The target was a member of the SRPBCC protein family, and its designed partner was an 83-residue minibinder.

Target sequence: MPTRWYPVEAADDSLLTTASLYLTRSVDVPHPAEETWAALTDDSGPAHWTKGVKRLTWTSPRPFGVGTTREVETAGGFVLRERFYRWDEGHRKTFTVVASTRNLFRHLVEDYVVESTPDGSRLTWQWAGELNHPWSYLKPVLKRLVLEPTARSHIDGLPAHMAAKR

Starting binder sequence: DESSSSSSEEEADRLLFEIFRLLIQLVEKFESSSSSSSSEDAYDKVRSIFFRLVQVLSTEAFSGNGISQLKELLQELRELLQR

Folding the sequences together gives this model.
């Protein structure tokens, strides 16, 4: 069967404060901010440590920046097309989802901030979304079954992954 | 109320309503439970059912195949709620 793509409306920073479905998580990383950023922007890094990501493909050439695109296949079997609208090299990147193989999301934005700390660095992640009807009735289900496990494997798993590479 | 084609859409709506209700009920059960062992197997099954439901509703929600798949998902959810 041919893969069907559904448009997802591009969103912006206003979603981070207005979204009805929102999650944020921070983790301290015992490595310099530069190493944390390299792990986040590696060709296949997230796919190696995040159980929620089956495959990740950058669909723009390097160097990355605003307008960079990426495709992520989730462990749930659906694919997201992402477009970055903020790219502060070494410090912050933010994307909006623009298409998906499932008609689940109306809007989806993710934001990643890396800060230096005295003992290494800190990664802060924000996930903001709106669901299409009728999925909007199942926000707590999506949050409990998908988002929280993904955050744990993605955000909390990064320090362990970086340590193992030593 | 009595039309067969209208009855098909009504059946799909009833199945979907019950599936949503049971999904919410199971998630609430997981949140109130601190158990870990065999609960993880049930959790994975509920997550699989959720993604399969998204697939059905994204493609052919109210076709004959769609209704058959909704009935299967509902039966699986009912079995999970037994224990």
């Amino acid at each position: 069967m041919p893969t069907r793509w559904y448009p997802v409306e591009a969103a912006d920073d206003s979603l981070l404060t207005t979204a009805s479905l929102y999650l944020t998580r921070s983790v301290d990383v015992p490595h310099p901010a530069e190493e944390t950023w390299a792990a986040l922007t590696d060709d296949s890094g997230p796919a190696h440590w995040t159980k929620g990501v089956k495959r990740l493909t950058w669909t723009s050439p390097r160097p990355f920046g605003v307008g960079t695109t990426r495709e992520v296949e989730t462990a749930g079997g659906f694919v997201l097309r992402e477009r970055f609208y903020r790219w502060d090299e070494g410090h912050r990147k933010t994307f909006t989802v623009v298409a998906s193989t499932r008609n689940l999301f109306r809007h989806l934005v993710e934001d990643y901030v890396v800060e230096s700390t005295p003992d290494g660095s800190r990664l802060t992640w924000q996930w903001a979304g709106e669901l299409n009807h009728p999925w909007s009735y199942l926000k707590p289900v999506l949050k409990r079954l998908v988002l929280e496990p993904t955050a744990r494997s993605h955000i909390d798993g990064l320090p362990a992954h970086m340590a193992a590479k030593r | 109320d009595e039309s067969s084609s209208s009855s098909s859409e009504e059946e799909a709506d009833r199945l979907l309503f019950e599936i949503f209700r049971l999904l919410i009920q199971l998630v609430e059960k997981f949140e109130s439970s601190s158990s870990s062992s065999s609960s993880e197997d049930a959790y994975d099954k509920v997550r699989s059912i959720f993604f399969r439901l998204v697939q059905v509703l994204s493609t052919e929600a109210f076709s004959g195949n769609g209704i058959s798949q909704l009935k299967e998902l509902l039966q699986e959810l009912r079995e999970l709620l037994q224990r």

The site lay along a helical stretch of the target rich in hydrophobic side chains, including Trp135, Leu138, Val141, Leu142 and Leu145, with Arg144 among them. Nearby loops supplied Tyr6, Gly76, Arg102 and Asn103. The binder faced this surface with its first and second helices.

Every structure and binding outcome described here was computed, and none was measured. Each mutant was built on the running best, initially the starting design, and compared with it.

The first mutant was F20L/F50Y/Q55L. On the binder's first helix, Phe20 lay against target Pro134, Trp135, Tyr137 and Leu138. On the second, Phe50 met target Trp135, Leu138, Val141, Leu142 and Leu145, while Gln55 hydrogen-bonded to target Arg102. The model predicted impaired binding. No reliable bound arrangement emerged, so the smaller side chain, added hydroxyl and lost amide all remained suspects.

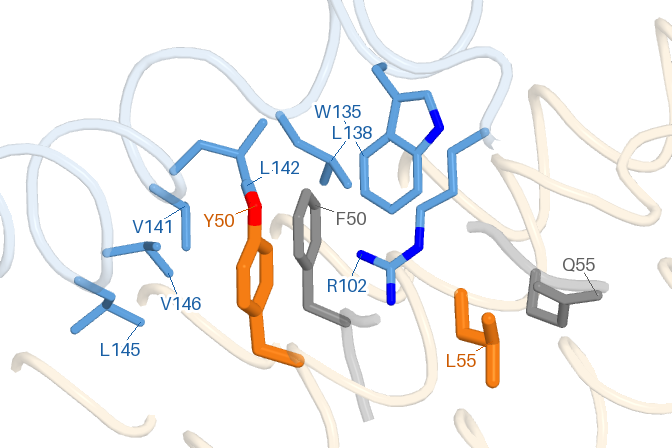
F50Y and Q55L, with old side chains in gray, new ones in orange, and target residues including Arg102, Trp135 and Leu142 in blue. Only one of the repeated predictions is pictured each time, with dashes for its possible hydrogen bonds; the text goes by what most predictions agree on, which may be fewer bonds.

F20V/I24Y/F50Y changed the same phenylalanines along with the binder's Ile24, which touched target Leu138. The predicted effect on binding was negative, again with no dependable placement. Both mutants so far contained F50Y, and a hydroxyl may be unwelcome among hydrophobic side chains, but both also shrank Phe20.

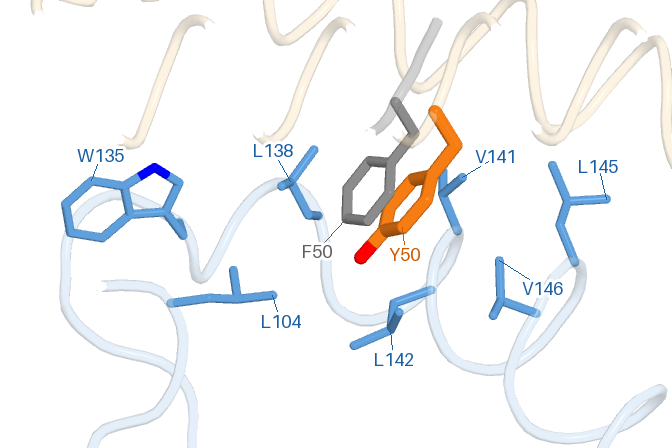
F50Y among target residues including Leu104, Trp135, Leu138 and Leu142.

In F30Y/R47K/T59I, the binder's Phe30 had only brushed target Arg144, its Arg47 had rested on target Leu145, and its Thr59 had grazed target Tyr6. Against the running best, this mutant was computed to bind worse. Its position on the target was too uncertain to reveal why.

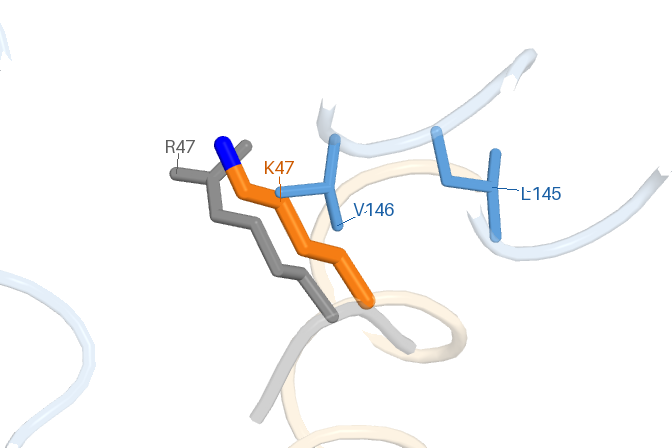
R47K beside target Leu145 and Val146.

L53I altered a single second-helix residue that leaned on target Trp135. It left the binder's predicted hold looser, with no trustworthy picture of the complex. Isoleucine matches leucine in size but branches closer to the backbone, which may have suited the helix or the tryptophan contact less well.

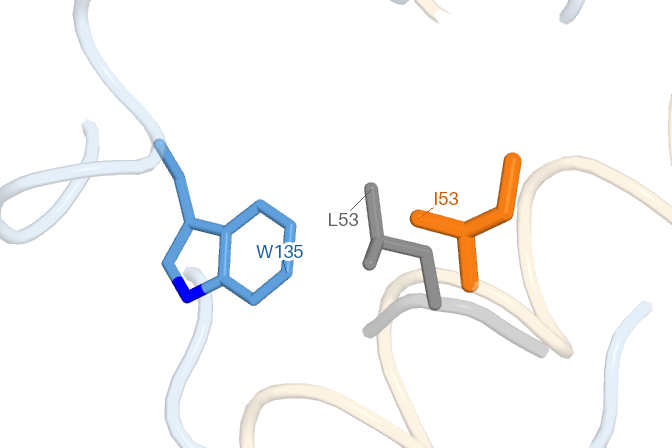
L53I next to target Trp135.

F50L/F51S replaced adjacent rings on the second helix: Phe50, on the target's hydrophobic stretch, and Phe51, against target Gly76 and Val146. The prediction was for weakened binding, and the binder could not be placed with confidence. Lost hydrophobic surface was a plausible cause, though neither substitution could be blamed alone.

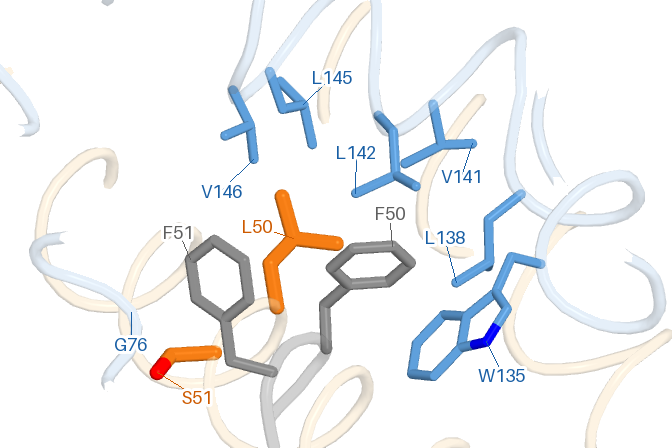
F50L and F51S with target residues including Gly76, Leu138, Leu142 and Val146.

F30D put an acid on the first helix where phenylalanine had skimmed target Arg144. Its effect on modelled binding was positive. Asp30 formed a salt bridge with that arginine, which apparently outweighed the loss of contact between binder Phe50 and target Leu138. A ring doing little at the interface had become a complementary charge, and F30D was carried forward.

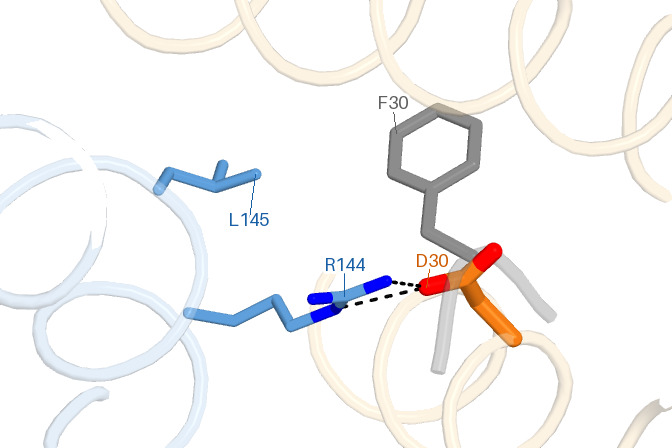
F30D beside target Arg144 and Leu145.

R47K/V54K/L57R came next, all on the second helix. Arg47 had touched target Leu145 and hydrogen-bonded to its backbone, Val54 had met target Arg102, and Leu57 had rested on target Trp135. Predicted binding was far worse than for the running best, and no credible complex emerged. A lysine at 54 could have repelled the target's arginine, while an arginine at 57 may have spoiled a hydrophobic contact.

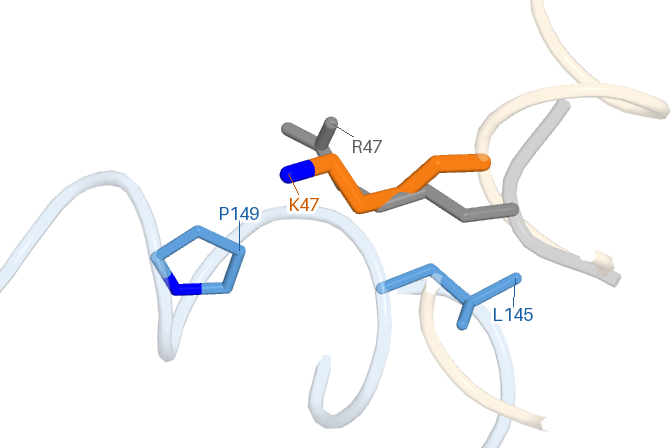
R47K near target Leu145 and Pro149, with the mutant laid onto the earlier design's pose.

Y43K/L57Y/S58D changed the same helix. Tyr43 had lain against target Arg144 and Leu145, hydrogen-bonding to the arginine's backbone. Leu57 had touched target Trp135, and Ser58 had contacted and hydrogen-bonded to target Arg102. Together the substitutions tightened the predicted hold, and all three were kept.

The binder's Tyr57 now covered target Pro134 as well as Trp135, and its Asp58 nestled against target Tyr6 and Asn103, hydrogen-bonding to the latter's backbone. Binder Arg47 reached target Val146, while Phe50 traded target Val141 and Leu145 for Leu104 and Leu138. Aromatic rings often sit well against proline and tryptophan, so the tyrosine may have helped. Lys43, however, brought a positive charge close to target Arg144, and may simply have been carried along.

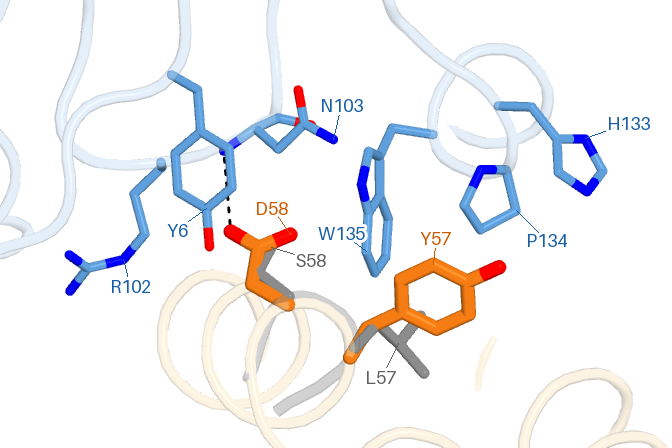
S58D and L57Y with target residues including Tyr6, Asn103, Pro134 and Trp135, with the old binder laid onto the new pose.

In I24L/V54I/Q55E, the binder's Ile24 had touched target Leu138, its Val54 had met target Arg102 and Trp135, and its Gln55 had hydrogen-bonded to that arginine. The model predicted improved binding, making this the running best. Leu24 extended its reach to target Pro140 and Val141, Ile54 picked up target Leu104, and Glu55 formed a salt bridge with target Arg102. Binder Phe50 left target Leu104 and regained Val141. Fuller hydrophobic packing and the new charge pair could both have contributed.

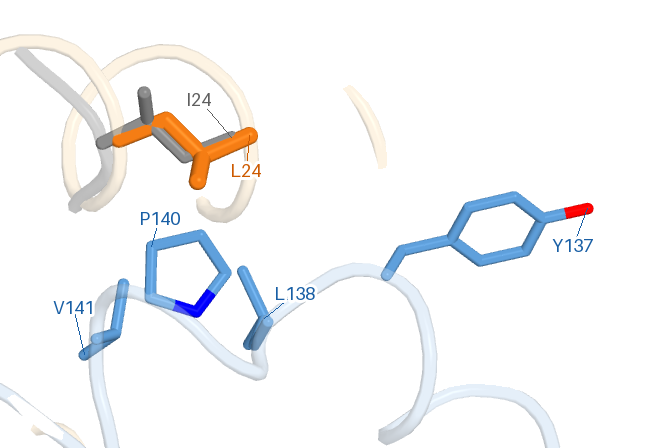
I24L with target Tyr137, Leu138, Pro140 and Val141.

L26F/S35P changed a first-helix leucine and a loop serine, neither in steady contact with the target. The computed effect on binding was positive, and both substitutions were retained. Binder Phe26 only grazed target Leu145 and Pro35 made no lasting contact, so the contacts did not explain the gain. Proline may have stiffened the loop.

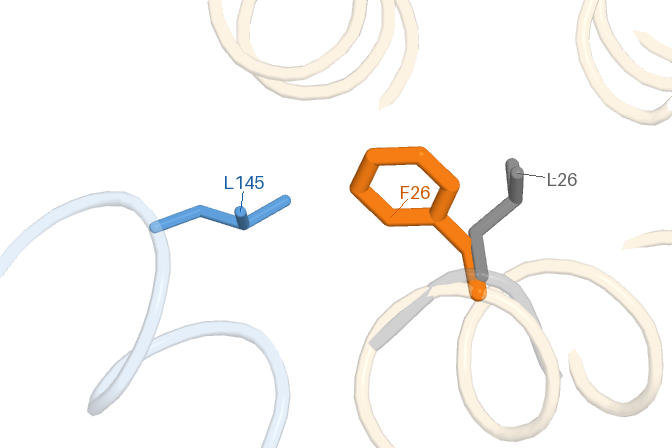
L26F near target Leu145.

F50D/F51S returned to the binder's paired rings. By now Phe50 sat against target Leu138, Val141 and Leu142, and Phe51 against target Gly76, Phe78 and Val146. Compared with the running best, the mutant was predicted to bind far worse, and it had no reliable placement. Removing both rings and pointing a charge at a hydrophobic patch was probably costly, since aspartate would shed water without finding a partner.

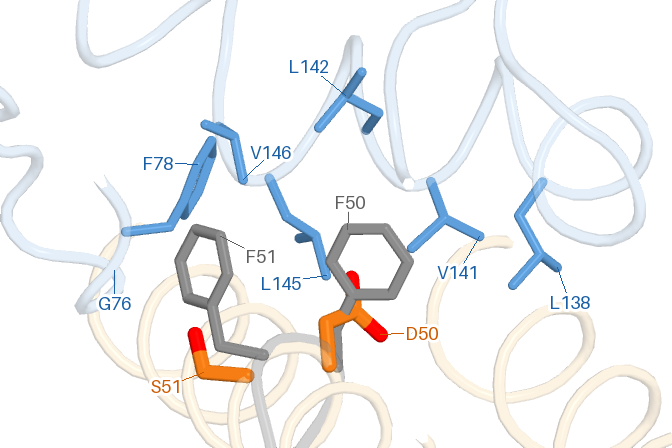
F50D and F51S laid onto the earlier design's pose, with target residues including Phe78, Leu138, Leu142 and Val146.

F17W enlarged a first-helix residue that had no consistent contact with the target. It left the predicted hold about as it was. Trp17 did reach target Tyr137, but this apparently peripheral contact brought no clear benefit, and the substitution was not kept.

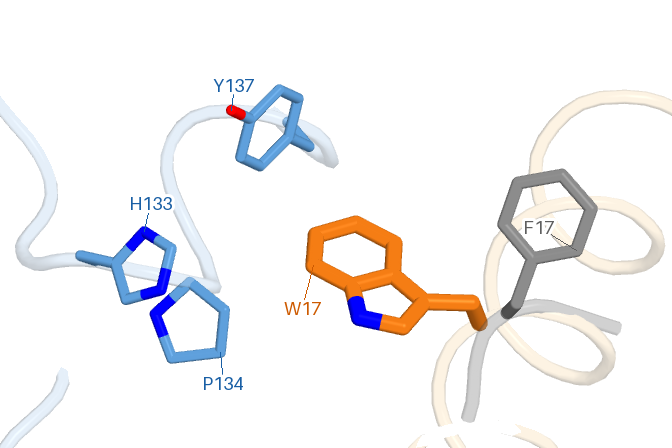
F17W with target His133, Pro134 and Tyr137.

F17W/E31K paired that substitution with a charge reversal at binder Glu31, which lay against target Arg144. Modelled binding was essentially unaltered, and the running best stood. Trp17 again met target Tyr137, Lys31 still rested on the arginine, and binder Phe26 settled against target Leu145. Glu31 had not formed a salt bridge, which may explain why reversing its charge was tolerated here.

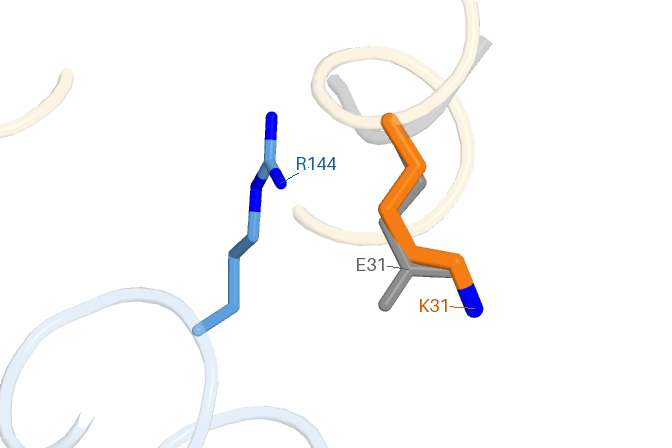
E31K beside target Arg144.

L16F changed another first-helix residue with no steady partner on the target. Its predicted effect on binding was roughly neutral. The phenylalanine found no partner either, presumably lying too far away to matter, and it was not adopted.

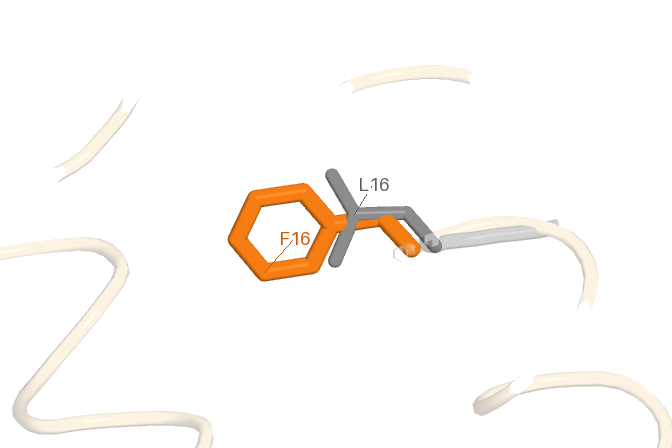
L16F, with no target residue close enough to be drawn.

E31K/R52L/D58L repeated the charge reversal beside target Arg144 and replaced two second-helix residues. Arg52 had no persistent target contact, whereas Asp58 touched target Tyr6 and Asn103 and hydrogen-bonded to the latter's backbone. This mutant was computed to bind worse than the running best.

Lys31 stayed against the arginine, and Leu52 remained out of contact. Leu58 touched target Tyr6, Arg102 and Asn103, and binder Phe17 and Leu23 gained contacts with target Tyr137 and Leu138, respectively. The hydrogen bond was gone, however. Its loss was a likely explanation, although D58L was never tried alone.

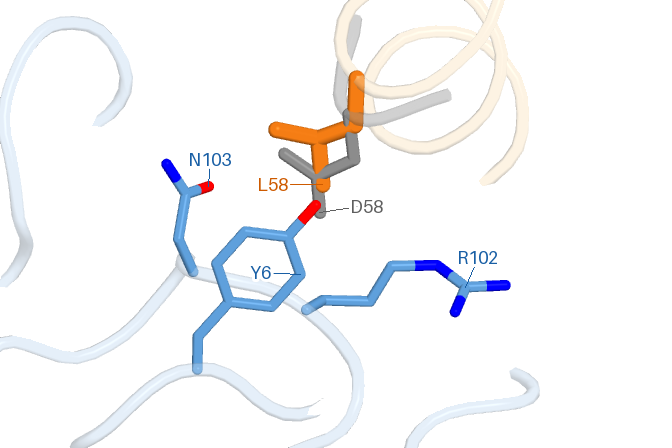
D58L with target Tyr6, Arg102 and Asn103.

F50N put a small polar side chain in place of the binder's ring on target Leu138, Val141 and Leu142. It left the predicted hold far looser. Asn50 scarcely reached target Leu138 and Val141, and binder Leu24 lost target Leu138. New contacts from binder Leu23 and Phe26 did not compensate. This substitution isolated position 50 and suggested that the patch needed a large nonpolar partner.

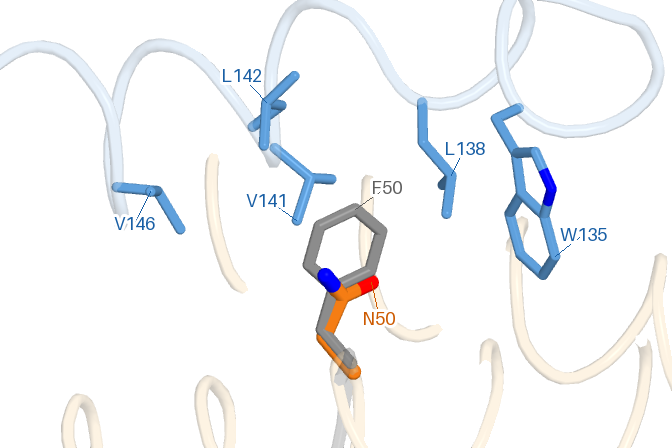
F50N among target Trp135, Leu138, Val141, Leu142 and Val146.

F51L changed the neighboring ring, which touched target Gly76, Phe78 and Val146. The model predicted much the same binding, so Phe51 stayed. Leu51 made no steady contact, while binder Leu23 gained one with target Val141. Despite looking well engaged, the ring at 51 seemed dispensable, at least when leucine took its place.

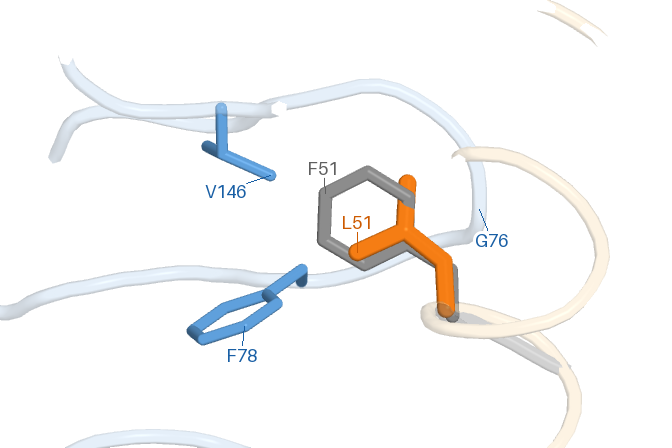
F51L with target Gly76, Phe78 and Val146.

V27W enlarged a first-helix valine that sat among target Pro140, Val141, Arg144 and Leu145. The effect on predicted binding was negative. Trp27 kept those contacts except Leu145, but binder Leu24 lost target Pro140 and Val141, and binder Phe50 also lost Val141. Although binder Leu23 gained target Leu138, the bulky ring probably pushed other side chains off the surface.

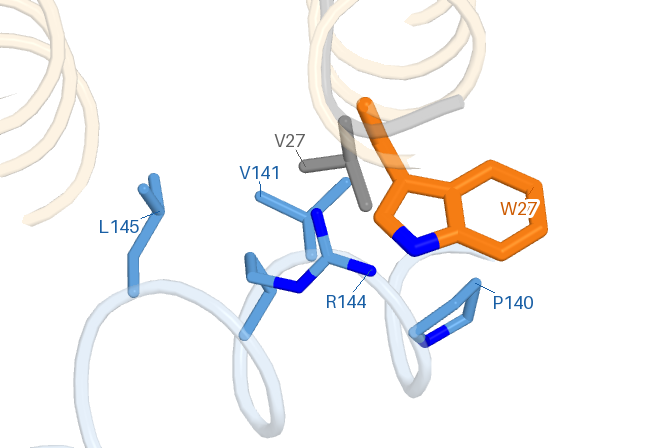
V27W with target Pro140, Val141, Arg144 and Leu145.

The overall best was therefore the design reached with L26F/S35P, carrying I24L/L26F/F30D/S35P/Y43K/V54I/Q55E/L57Y/S58D. It was predicted to bind far better than the starting design, with a confidently modelled interface.

Final binder sequence: DESSSSSSEEEADRLLFEIFRLLLQFVEKDESSSPSSSSEDAKDKVRSIFFRLIEVYDTEAFSGNGISQLKELLQELRELLQR

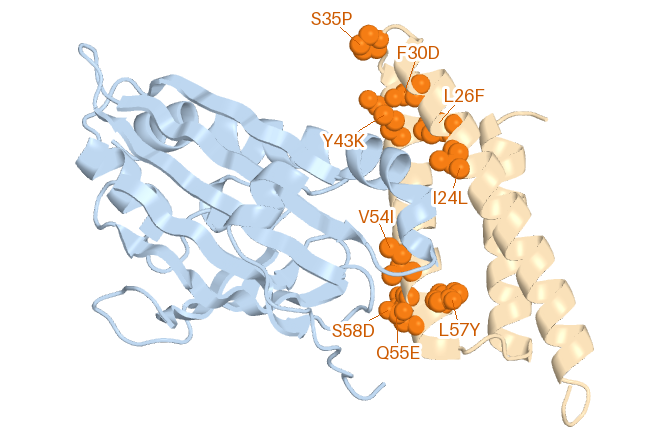
The whole final complex, with the target in pale blue, the binder in pale orange, and side chains that differ from the start as orange spheres.

Against this target, the predictions favored a closely fitted hydrophobic center. On the binder, that meant phenylalanine at 50 over target Leu138, Val141 and Leu142, a compact valine at 27, and leucine at 53 against target Trp135. The binder's Phe20, Leu24, Ile54 and Tyr57 completed that surface, though they were only ever changed in combination.

Around the center, the predictions favored matched polar groups: acids at binder positions 30 and 55 for target Arg144 and Arg102, with the clearest evidence at 30, and hydrogen bonds from binder Asp58 and Arg47 to the target's backbone. Binder positions 16, 17, 31 and 51 tolerated some change. The predictions argued against small polar residues at 50, great bulk at 27 and isoleucine at 53, and more tentatively against positive charges at 54 and 57 or giving up the hydrogen bond at 58.